# A helical minibinder against the glycine cleavage system H protein

The target, glycine cleavage system H protein from Ectocarpus: MASVAVARFSGALRSGAAVRTMRAFTGPSPSLARTGWLAAGAGNKRCMSTVYAESHEYLTVEGDTAKVGITAFAAKALGDVVFVDLPEVGDELEAGDSFGSVESVKAASDVYSPASGEVLEVNEALTESPGILNEDPMGKGWFIKIKMTEPAPDTLMDPAAYETHCEDSA

The starting binder, 69 residues long: SPGSSERARRRRRMIRKLEFKIATIKKNIARYERALAAAGGRSETLKEDIATLKRILAETEAELRAARQ

Modelled complex:
Amino acid sequence: MASVAVARFSGALRSGAAVRTMRAFTGPSPSLARTGWLAAGAGNKRCMSTVYAESHEYLTVEGDTAKVGITAFAAKALGDVVFVDLPEVGDELEAGDSFGSVESVKAASDVYSPASGEVLEVNEALTESPGILNEDPMGKGWFIKIKMTEPAPDTLMDPAAYETHCEDSA
Amino acid sequence: SPGSSERARRRRRMIRKLEFKIATIKKNIARYERALAAAGGRSETLKEDIATLKRILAETEAELRAARQ
């Protein structure tokens, strides 16, 4: 059964329950509870934390920078991606801003930044070969890297909460 | 003035993006046509997808013409 409702994947979830699970993977920080910030301060040199927006963008934080893209769930929902529109280096984003778009043979969707920051890099390999997004959305299919100007919003989901979000939306 | 210069930069950026989109869609049409040929011309799904890509191409070409006016 093909899911023609996929065209609305970028729409916000209607369930309203944002985050029910707290990961204890980082040490406590009295000023912040977001995973990316805490992971940057941990004694583990390879600490990277990934959090998710309800609209299926991910934010992988390492230090003051973060990588932004869309999840495998979103990429599957889009189908074969044929065009990706990305911003330019130096563009400034606020959390929740649309910074680009993804177009497939089935649908088109805006892509929203999970966090505020300045665009440091854009993935030109992705714009040249959009199918990378279908093959490796969480790896080679990243969209932008930003220098974060504010902590990531508390409304972003950890991986367990996001998995539940996807199951509830399916 | 800053506002006039900003509009000119945005127009040039839009034109470059439209040109790049056209090139990218053409590459995808060629890829889908090769996939259809590999299927012996017998995939209705691939035929529909190619038709959709050709419509997107035509729309994008019209946008580029309008942006250059």

The target site centres on the hydrophobic strand residues Val82 and Phe83, with Val105 and Pro130 nearby. Around them lie the acidic Asp80, Asp85, Glu88, Glu103 and Glu128. Throughout, residues numbered 80 or higher are the target's, and lower numbers are the binder's.

The binder's first helix presents Arg13, Arg16, Lys17, Phe20, Lys21, Thr24, Asn28 and Tyr32, and its second adds Asp49, Leu53 and Ile56. Each round mutates the best design so far, called the reference. All structures and binding outcomes are predictions, with no measured affinities behind them.

## 1. K17G+F20W

Computed binding drops steeply with K17G+F20W. In the reference, Lys17 forms a salt bridge with target Asp85 and a hydrogen bond to the Leu86 backbone, while Phe20 rests against Phe83 and Thr127. The variant cannot be placed reliably. Glycine removes the charge and may loosen the helix, though the bulkier tryptophan could also contribute.

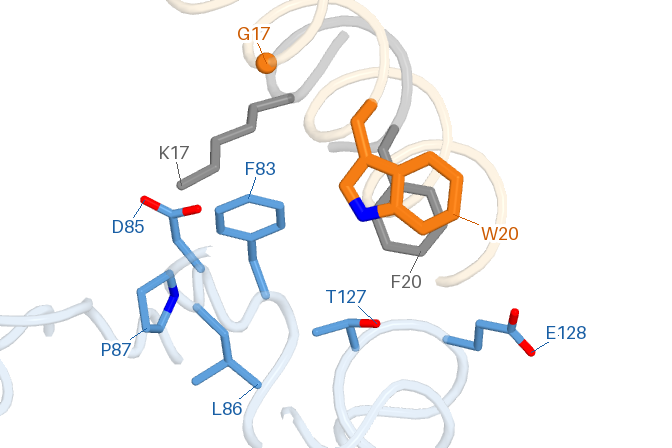
K17G+F20W near target Phe83, Asp85 and Thr127, with old side chains gray, new ones orange and target residues blue. In every panel, a dashed line is a polar contact in that particular model; the description keeps to bonds found in a majority of the models.

## 2. R13Y+K17F

R13Y+K17F ranks far worse than the reference. Arg13 normally pairs with target Glu88 and Asp91, and Lys17 with Asp85. Neutral aromatic rings cannot replace those salt bridges, which probably explains why no convincing complex emerges.

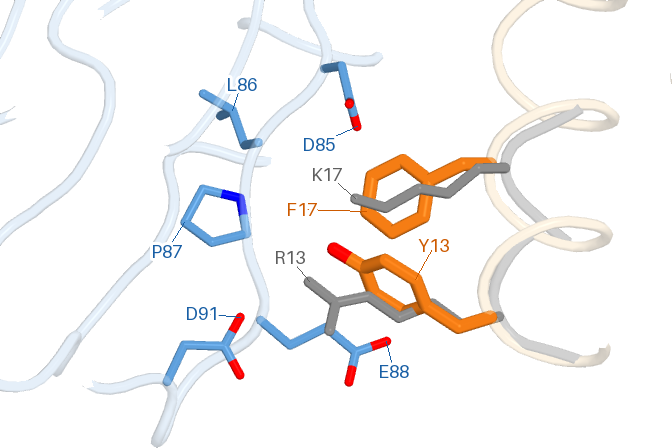
R13Y+K17F overlaid on the reference pose, beside target Asp85, Glu88 and Asp91.

## 3. K17M+K21G

K17M+K21G brings a large predicted loss. Lys21 ordinarily lies across target Phe83 and ends in a salt bridge to Glu103, using both its hydrocarbon stem and its charge. Glycine offers neither, and methionine at 17 keeps only a stem. The binding mode becomes uncertain.

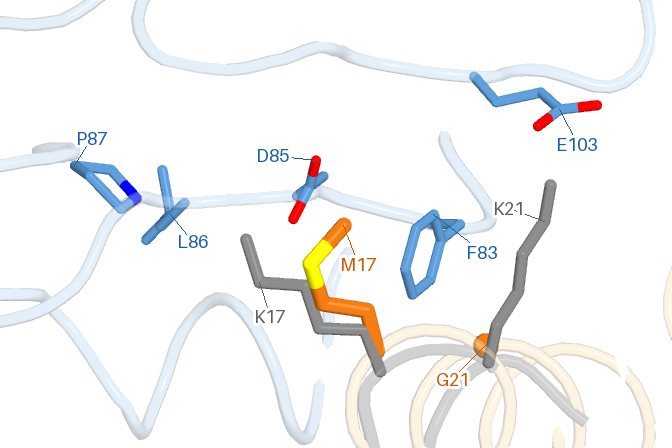
K17M+K21G on the reference pose, with target Phe83, Asp85 and Glu103.

## 4. Y32H+L53V

Predicted binding is reduced by Y32H+L53V. His32 retains the hydrogen bond to target Asp80 but gives up tyrosine's packing against Asp80 and Val105. On the second helix, Val53 hardly reaches Val82 and Val105, which leucine covered. Asn28 also loses its backbone hydrogen bond, and Lys17 its packing against Asp85. The smaller side chains seem to underfill the interface.

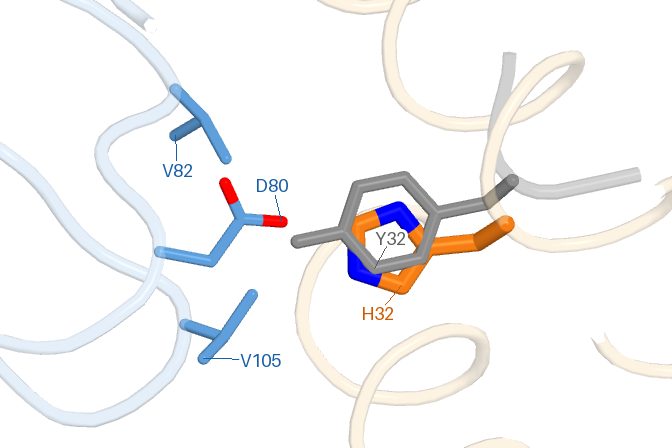
Y32H beside target Asp80, Val82 and Val105.

## 5. I56M+A66R

I56M+A66R comes out ahead in the prediction and becomes the reference. Both positions are on the second helix. Met56 leans on target Glu103 as isoleucine did, position 66 makes no lasting contact before or after, and Arg16 loses its salt bridge to Glu88. These contacts do not explain the gain.

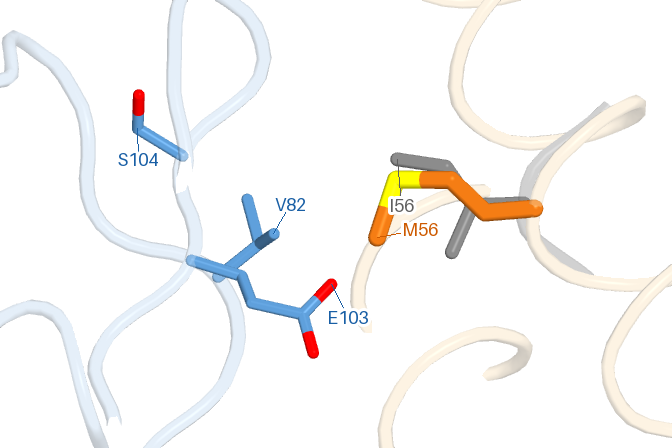
I56M beside target Val82, Glu103 and Ser104.

## 6. R13Y+M56E

With R13Y+M56E, computed binding goes down sharply. Tyrosine removes the charge that paired with target Glu88 and Asp91, while glutamate would put an acid against Glu103. No dependable pose remains, plausibly because both mutations weaken the charge match.

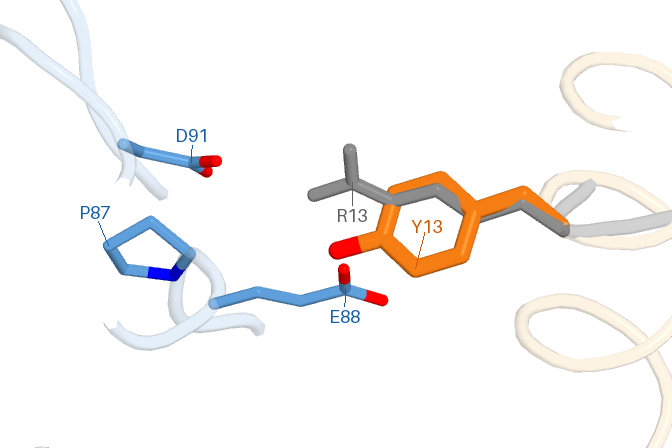
R13Y superimposed on the reference pose, near target Glu88 and Asp91.

## 7. S4N+N28I+M56R

S4N+N28I+M56R ranks better, and all three mutations are carried forward. Arg56 keeps the packing against target Glu103, adding a salt bridge to it and hydrogen bonds to the Ser104 and Val105 backbone. Ile28 trades asparagine's packing and backbone hydrogen bond at Val82 for glancing contacts with Asp80, Val81, Val82 and Val105. Lys17 gains contact with Phe83, and position 4 stays unengaged. The arginine's bonds are an attractive explanation, but its effect is not isolated.

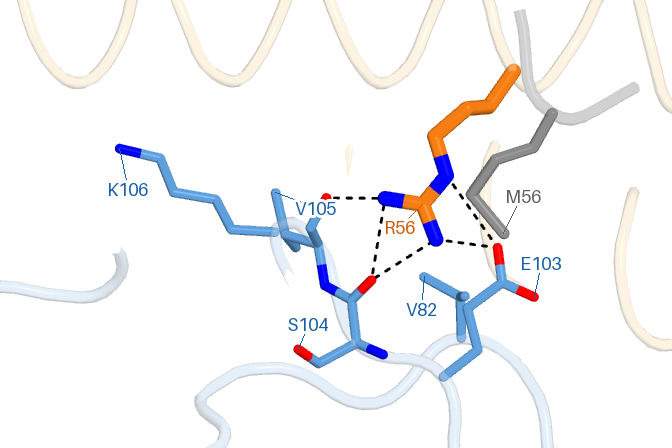
M56R with target Glu103, Ser104 and Val105.

## 8. R13E+K21E+Y32Q

R13E+K21E+Y32Q falls far behind in the prediction. Charge reversal at 13 and 21 would turn attraction to target Glu88 and Glu103 into repulsion, and glutamine lacks the ring that Tyr32 sets against Asp80 and Val105. The binder finds no well-defined position.

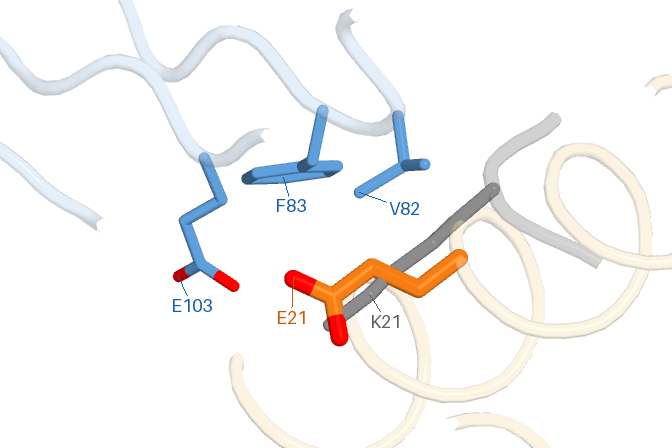
K21E near target Phe83 and Glu103.

## 9. F20S+K21V+R56A

Predicted binding is greatly reduced by F20S+K21V+R56A. In the reference, Lys21 and Arg56 both pair with target Glu103, and Phe20 now lies against Glu128. The short replacements remove both salt bridges and much packing surface, a likely reason the complex is no longer modelled with confidence.

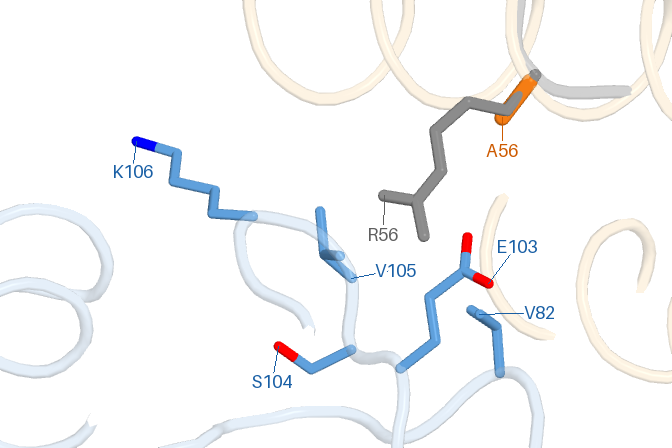
R56A on the reference pose, beside target Glu103, Ser104 and Val105.

## 10. F20D+K21L

F20D+K21L ranks much worse. Aspartate would bring a negative charge to where Phe20 meets target Glu128. Leucine might still cover Phe83 but cannot pair with Glu103 as Lys21 does. Without a reliable pose, both explanations remain inferences.

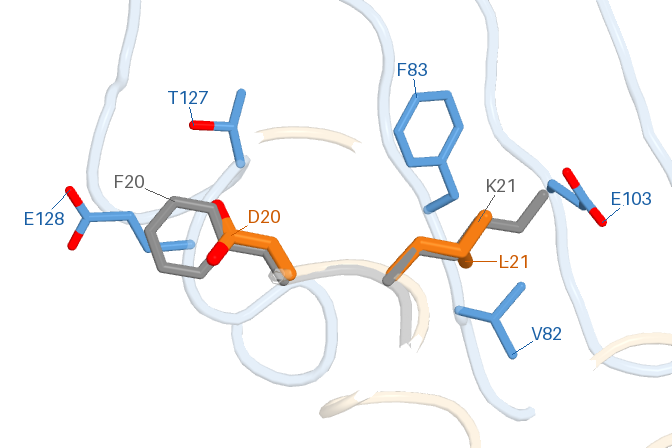
F20D+K21L overlaid on the reference pose, with target Phe83, Glu103 and Glu128.

## 11. T24Y+I28D

A large predicted loss follows T24Y+I28D. Thr24 normally sits against target Val82 and Pro130, and Ile28 skims Asp80 and the neighbouring valines. The variant has no settled placement. Aspartate seems poorly suited to a hydrophobic patch bordered by another acid, although tyrosine may share the blame.

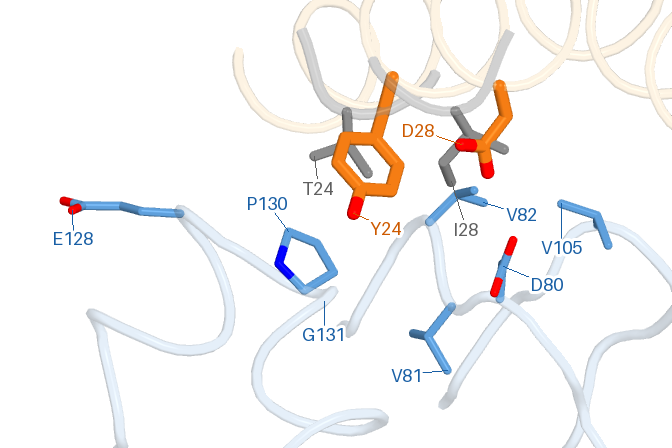
T24Y+I28D among target Asp80, Val82 and Pro130.

## 12. I28L+R56M

Computed binding goes up with I28L+R56M, making this the new reference. Leu28 settles against target Asp80, which isoleucine only grazed. Met56 stays on Glu103 but forfeits arginine's salt bridge and backbone hydrogen bonds, and binder Glu6 comes near the like-charged Glu88. A better fit at 28 may outweigh those costs, or arginine's polar bonds may be worth less than they appear.

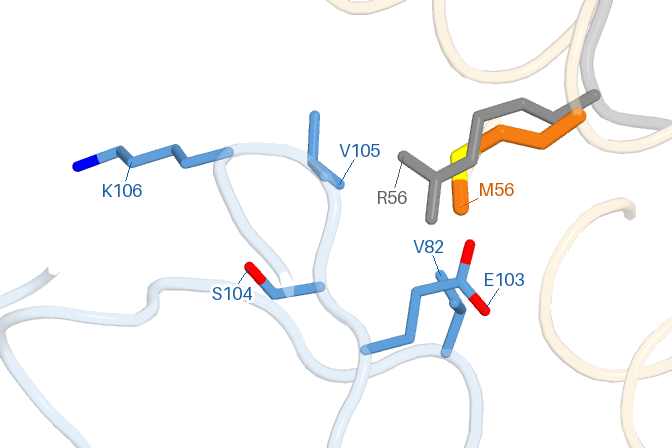
R56M next to target Glu103, Ser104 and Val105.

## 13. K21A+Y32F

K21A+Y32F comes out far behind in the prediction. Alanine cannot reproduce Lys21's contacts with target Phe83 and Glu103, and phenylalanine lacks the hydroxyl that bonds to Asp80. Either loss could account for the absence of a credible complex.

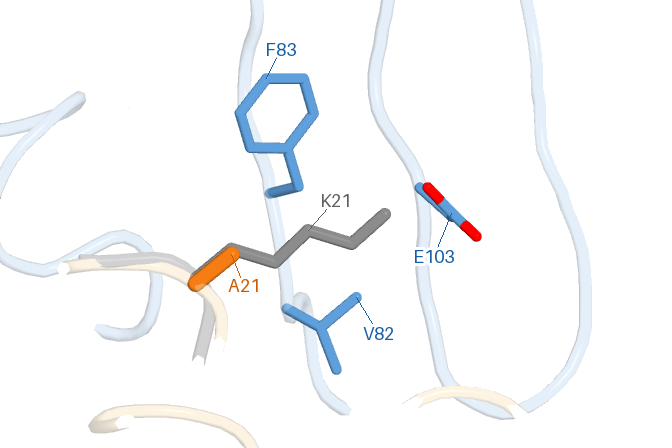
K21A on the reference pose, near target Phe83 and Glu103.

## 14. K17H+T24M+L28S

K17H+T24M+L28S sharply lowers computed binding. His17 still touches target Phe83 but holds Asp85 by a hydrogen bond in place of a salt bridge. Met24 keeps Pro130 while shifting from Val82 to Phe83, and Ser28 meets Val82 instead of Asp80. Packing also rearranges elsewhere: Phe20 moves from Glu128 to Phe83, Ile25 leaves Val82, and Thr52 and Leu53 gain contacts. The new packing apparently cannot make up for what is lost, including the charge at 17.

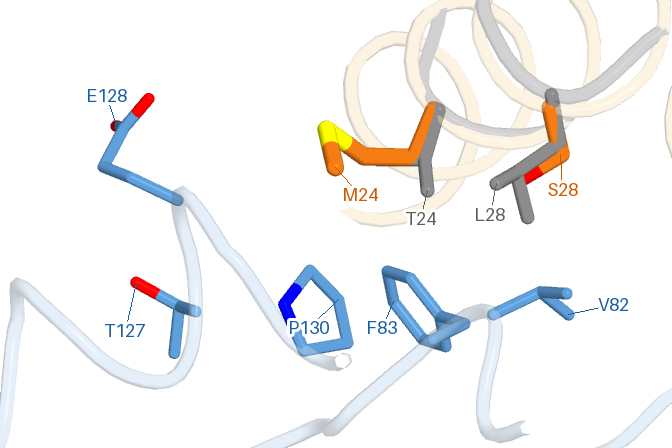
T24M+L28S near target Val82, Phe83 and Pro130, with the old binder laid onto the new pose.

## 15. F20Y+L28M

Predicted binding is essentially unchanged by F20Y+L28M, so the reference stays. Tyr20 adds target Thr127 to the existing Glu128 contact, Met28 reaches Val82 as well as Asp80, and Glu6 is no longer close to Glu88. These similar side chains appear to be tolerated, but their extra contacts bring no net advantage.

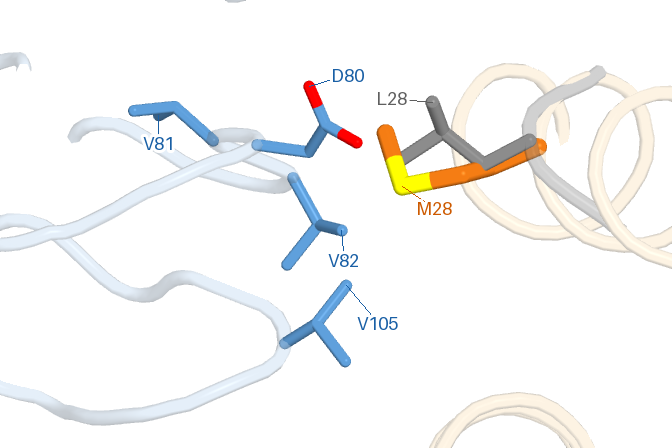
L28M beside target Asp80 and Val82.

## 16. Y32R+D49K

Y32R+D49K ranks far worse. Tyr32 and Asp49 flank target Val105 from different helices, and the tyrosine also bonds to Asp80. With both replaced, the binder cannot be positioned reliably. Extra positive charge seems no substitute for local fit, even on an acidic target.

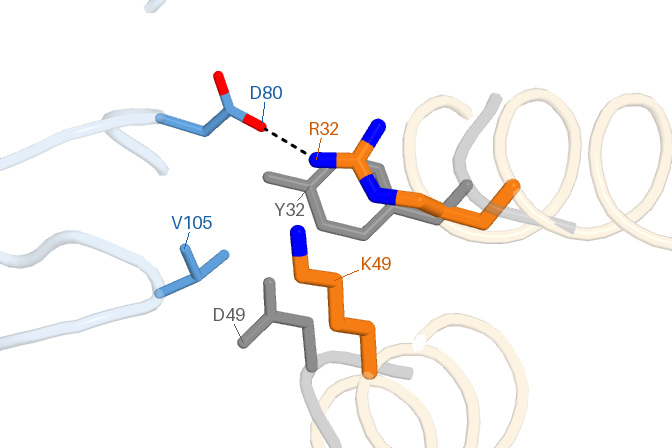
Y32R+D49K with target Asp80 and Val105.

## 17. K17E+M56R

K17E+M56R produces a heavy predicted loss. Glu17 still lies on target Phe83 but confronts Asp85 with a like charge where lysine made a salt bridge. Arg56 bonds to the Ser104 backbone and loses methionine's contact with Glu103. Since arginine was part of a gain in round 7, the reversal at 17 is the likelier cause.

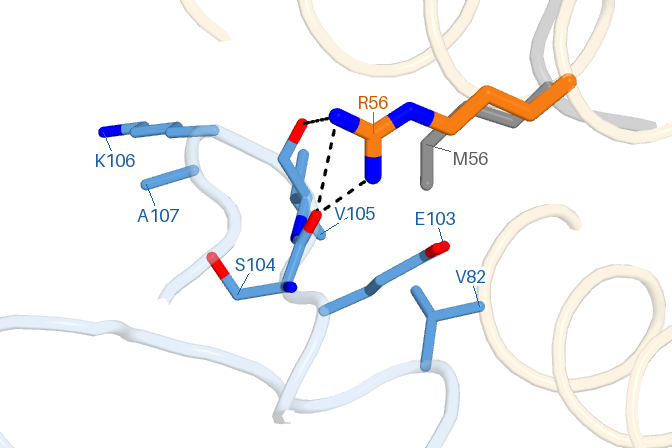
M56R near target Glu103, Ser104 and Val105.

## 18. T24W+R31H

T24W+R31H comes out about level in the prediction and is not kept. Trp24 preserves the contacts with target Val82 and Pro130, adding Gly131 and a hydrogen bond to the Val81 backbone. Further along the first helix, His31 loses arginine's salt bridge to Asp80. Leu28 shifts from Asp80 to Val82, and Phe20 gains Thr127. Gains and losses may cancel, or neither mutation may matter much.

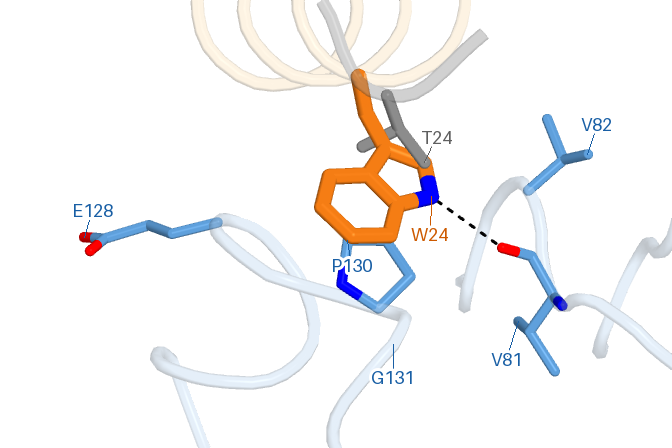
T24W among target Val81, Val82, Pro130 and Gly131.

## 19. F20R+M56L

Computed binding goes down with F20R+M56L. Arg20 keeps the packing against target Glu128 and adds a salt bridge, but Leu56 only brushes Glu103 and Ser104. The loss may reflect leucine's shorter reach compared with methionine, the missing aromatic ring at 20, or both.

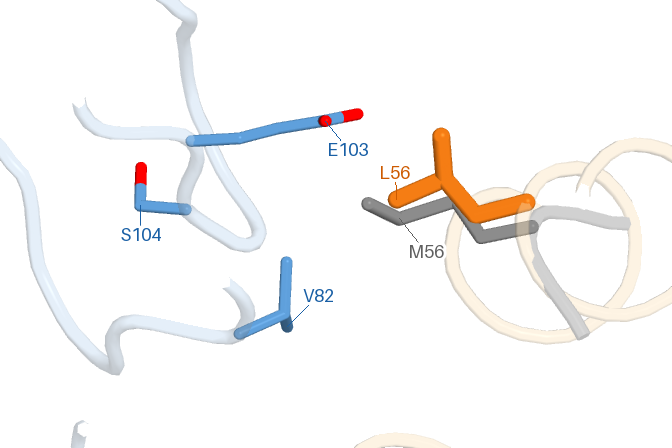
M56L beside target Glu103 and Ser104.

## The final design

The best design overall is the one from round 12: SPGNSERARRRRRMIRKLEFKIATIKKLIARYERALAAAGGRSETLKEDIATLKRMLAETEAELRRARQ

It differs from the start by S4N+N28L+I56M+A66R, ranks far better, and has a confidently predicted interface. Of the changed residues, only Leu28 and Met56 steadily touch the target.

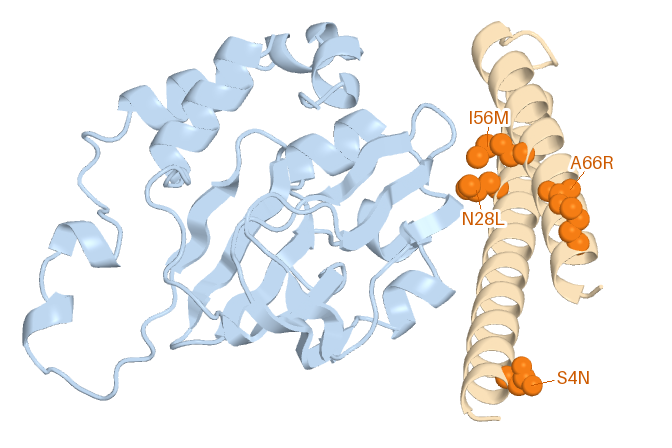
The final complex, with the target pale blue, the binder pale orange and side chains changed from the start as orange spheres.

## What this target wants

The predictions favor a basic stripe along the binder's first helix: Arg13 for target Glu88, Lys17 for Asp85 and Lys21 for Glu103, with both lysine stems covering Phe83. Every variant altering this stripe ranks far worse, although none changes a single residue alone.

Beside the stripe, they favor close packing. Tyr32 combines a hydrogen bond to Asp80 with contact on Val105, which Asp49 and Leu53 also cover. Leucine or methionine suits position 28, and phenylalanine or tyrosine suits 20. Position 56 does best with a long, flexible side chain against Glu103, methionine in the best design. Position 24 accommodates threonine or, alongside R31H, tryptophan.

The predictions disfavor acids at 13, 17, 20, 21, 28 or 56, all of which face target carboxylates. They also disfavor smaller side chains at 32 and 53 together, or basic ones at 32 and 49. An added salt bridge or a wider contact does not by itself ensure better predicted binding.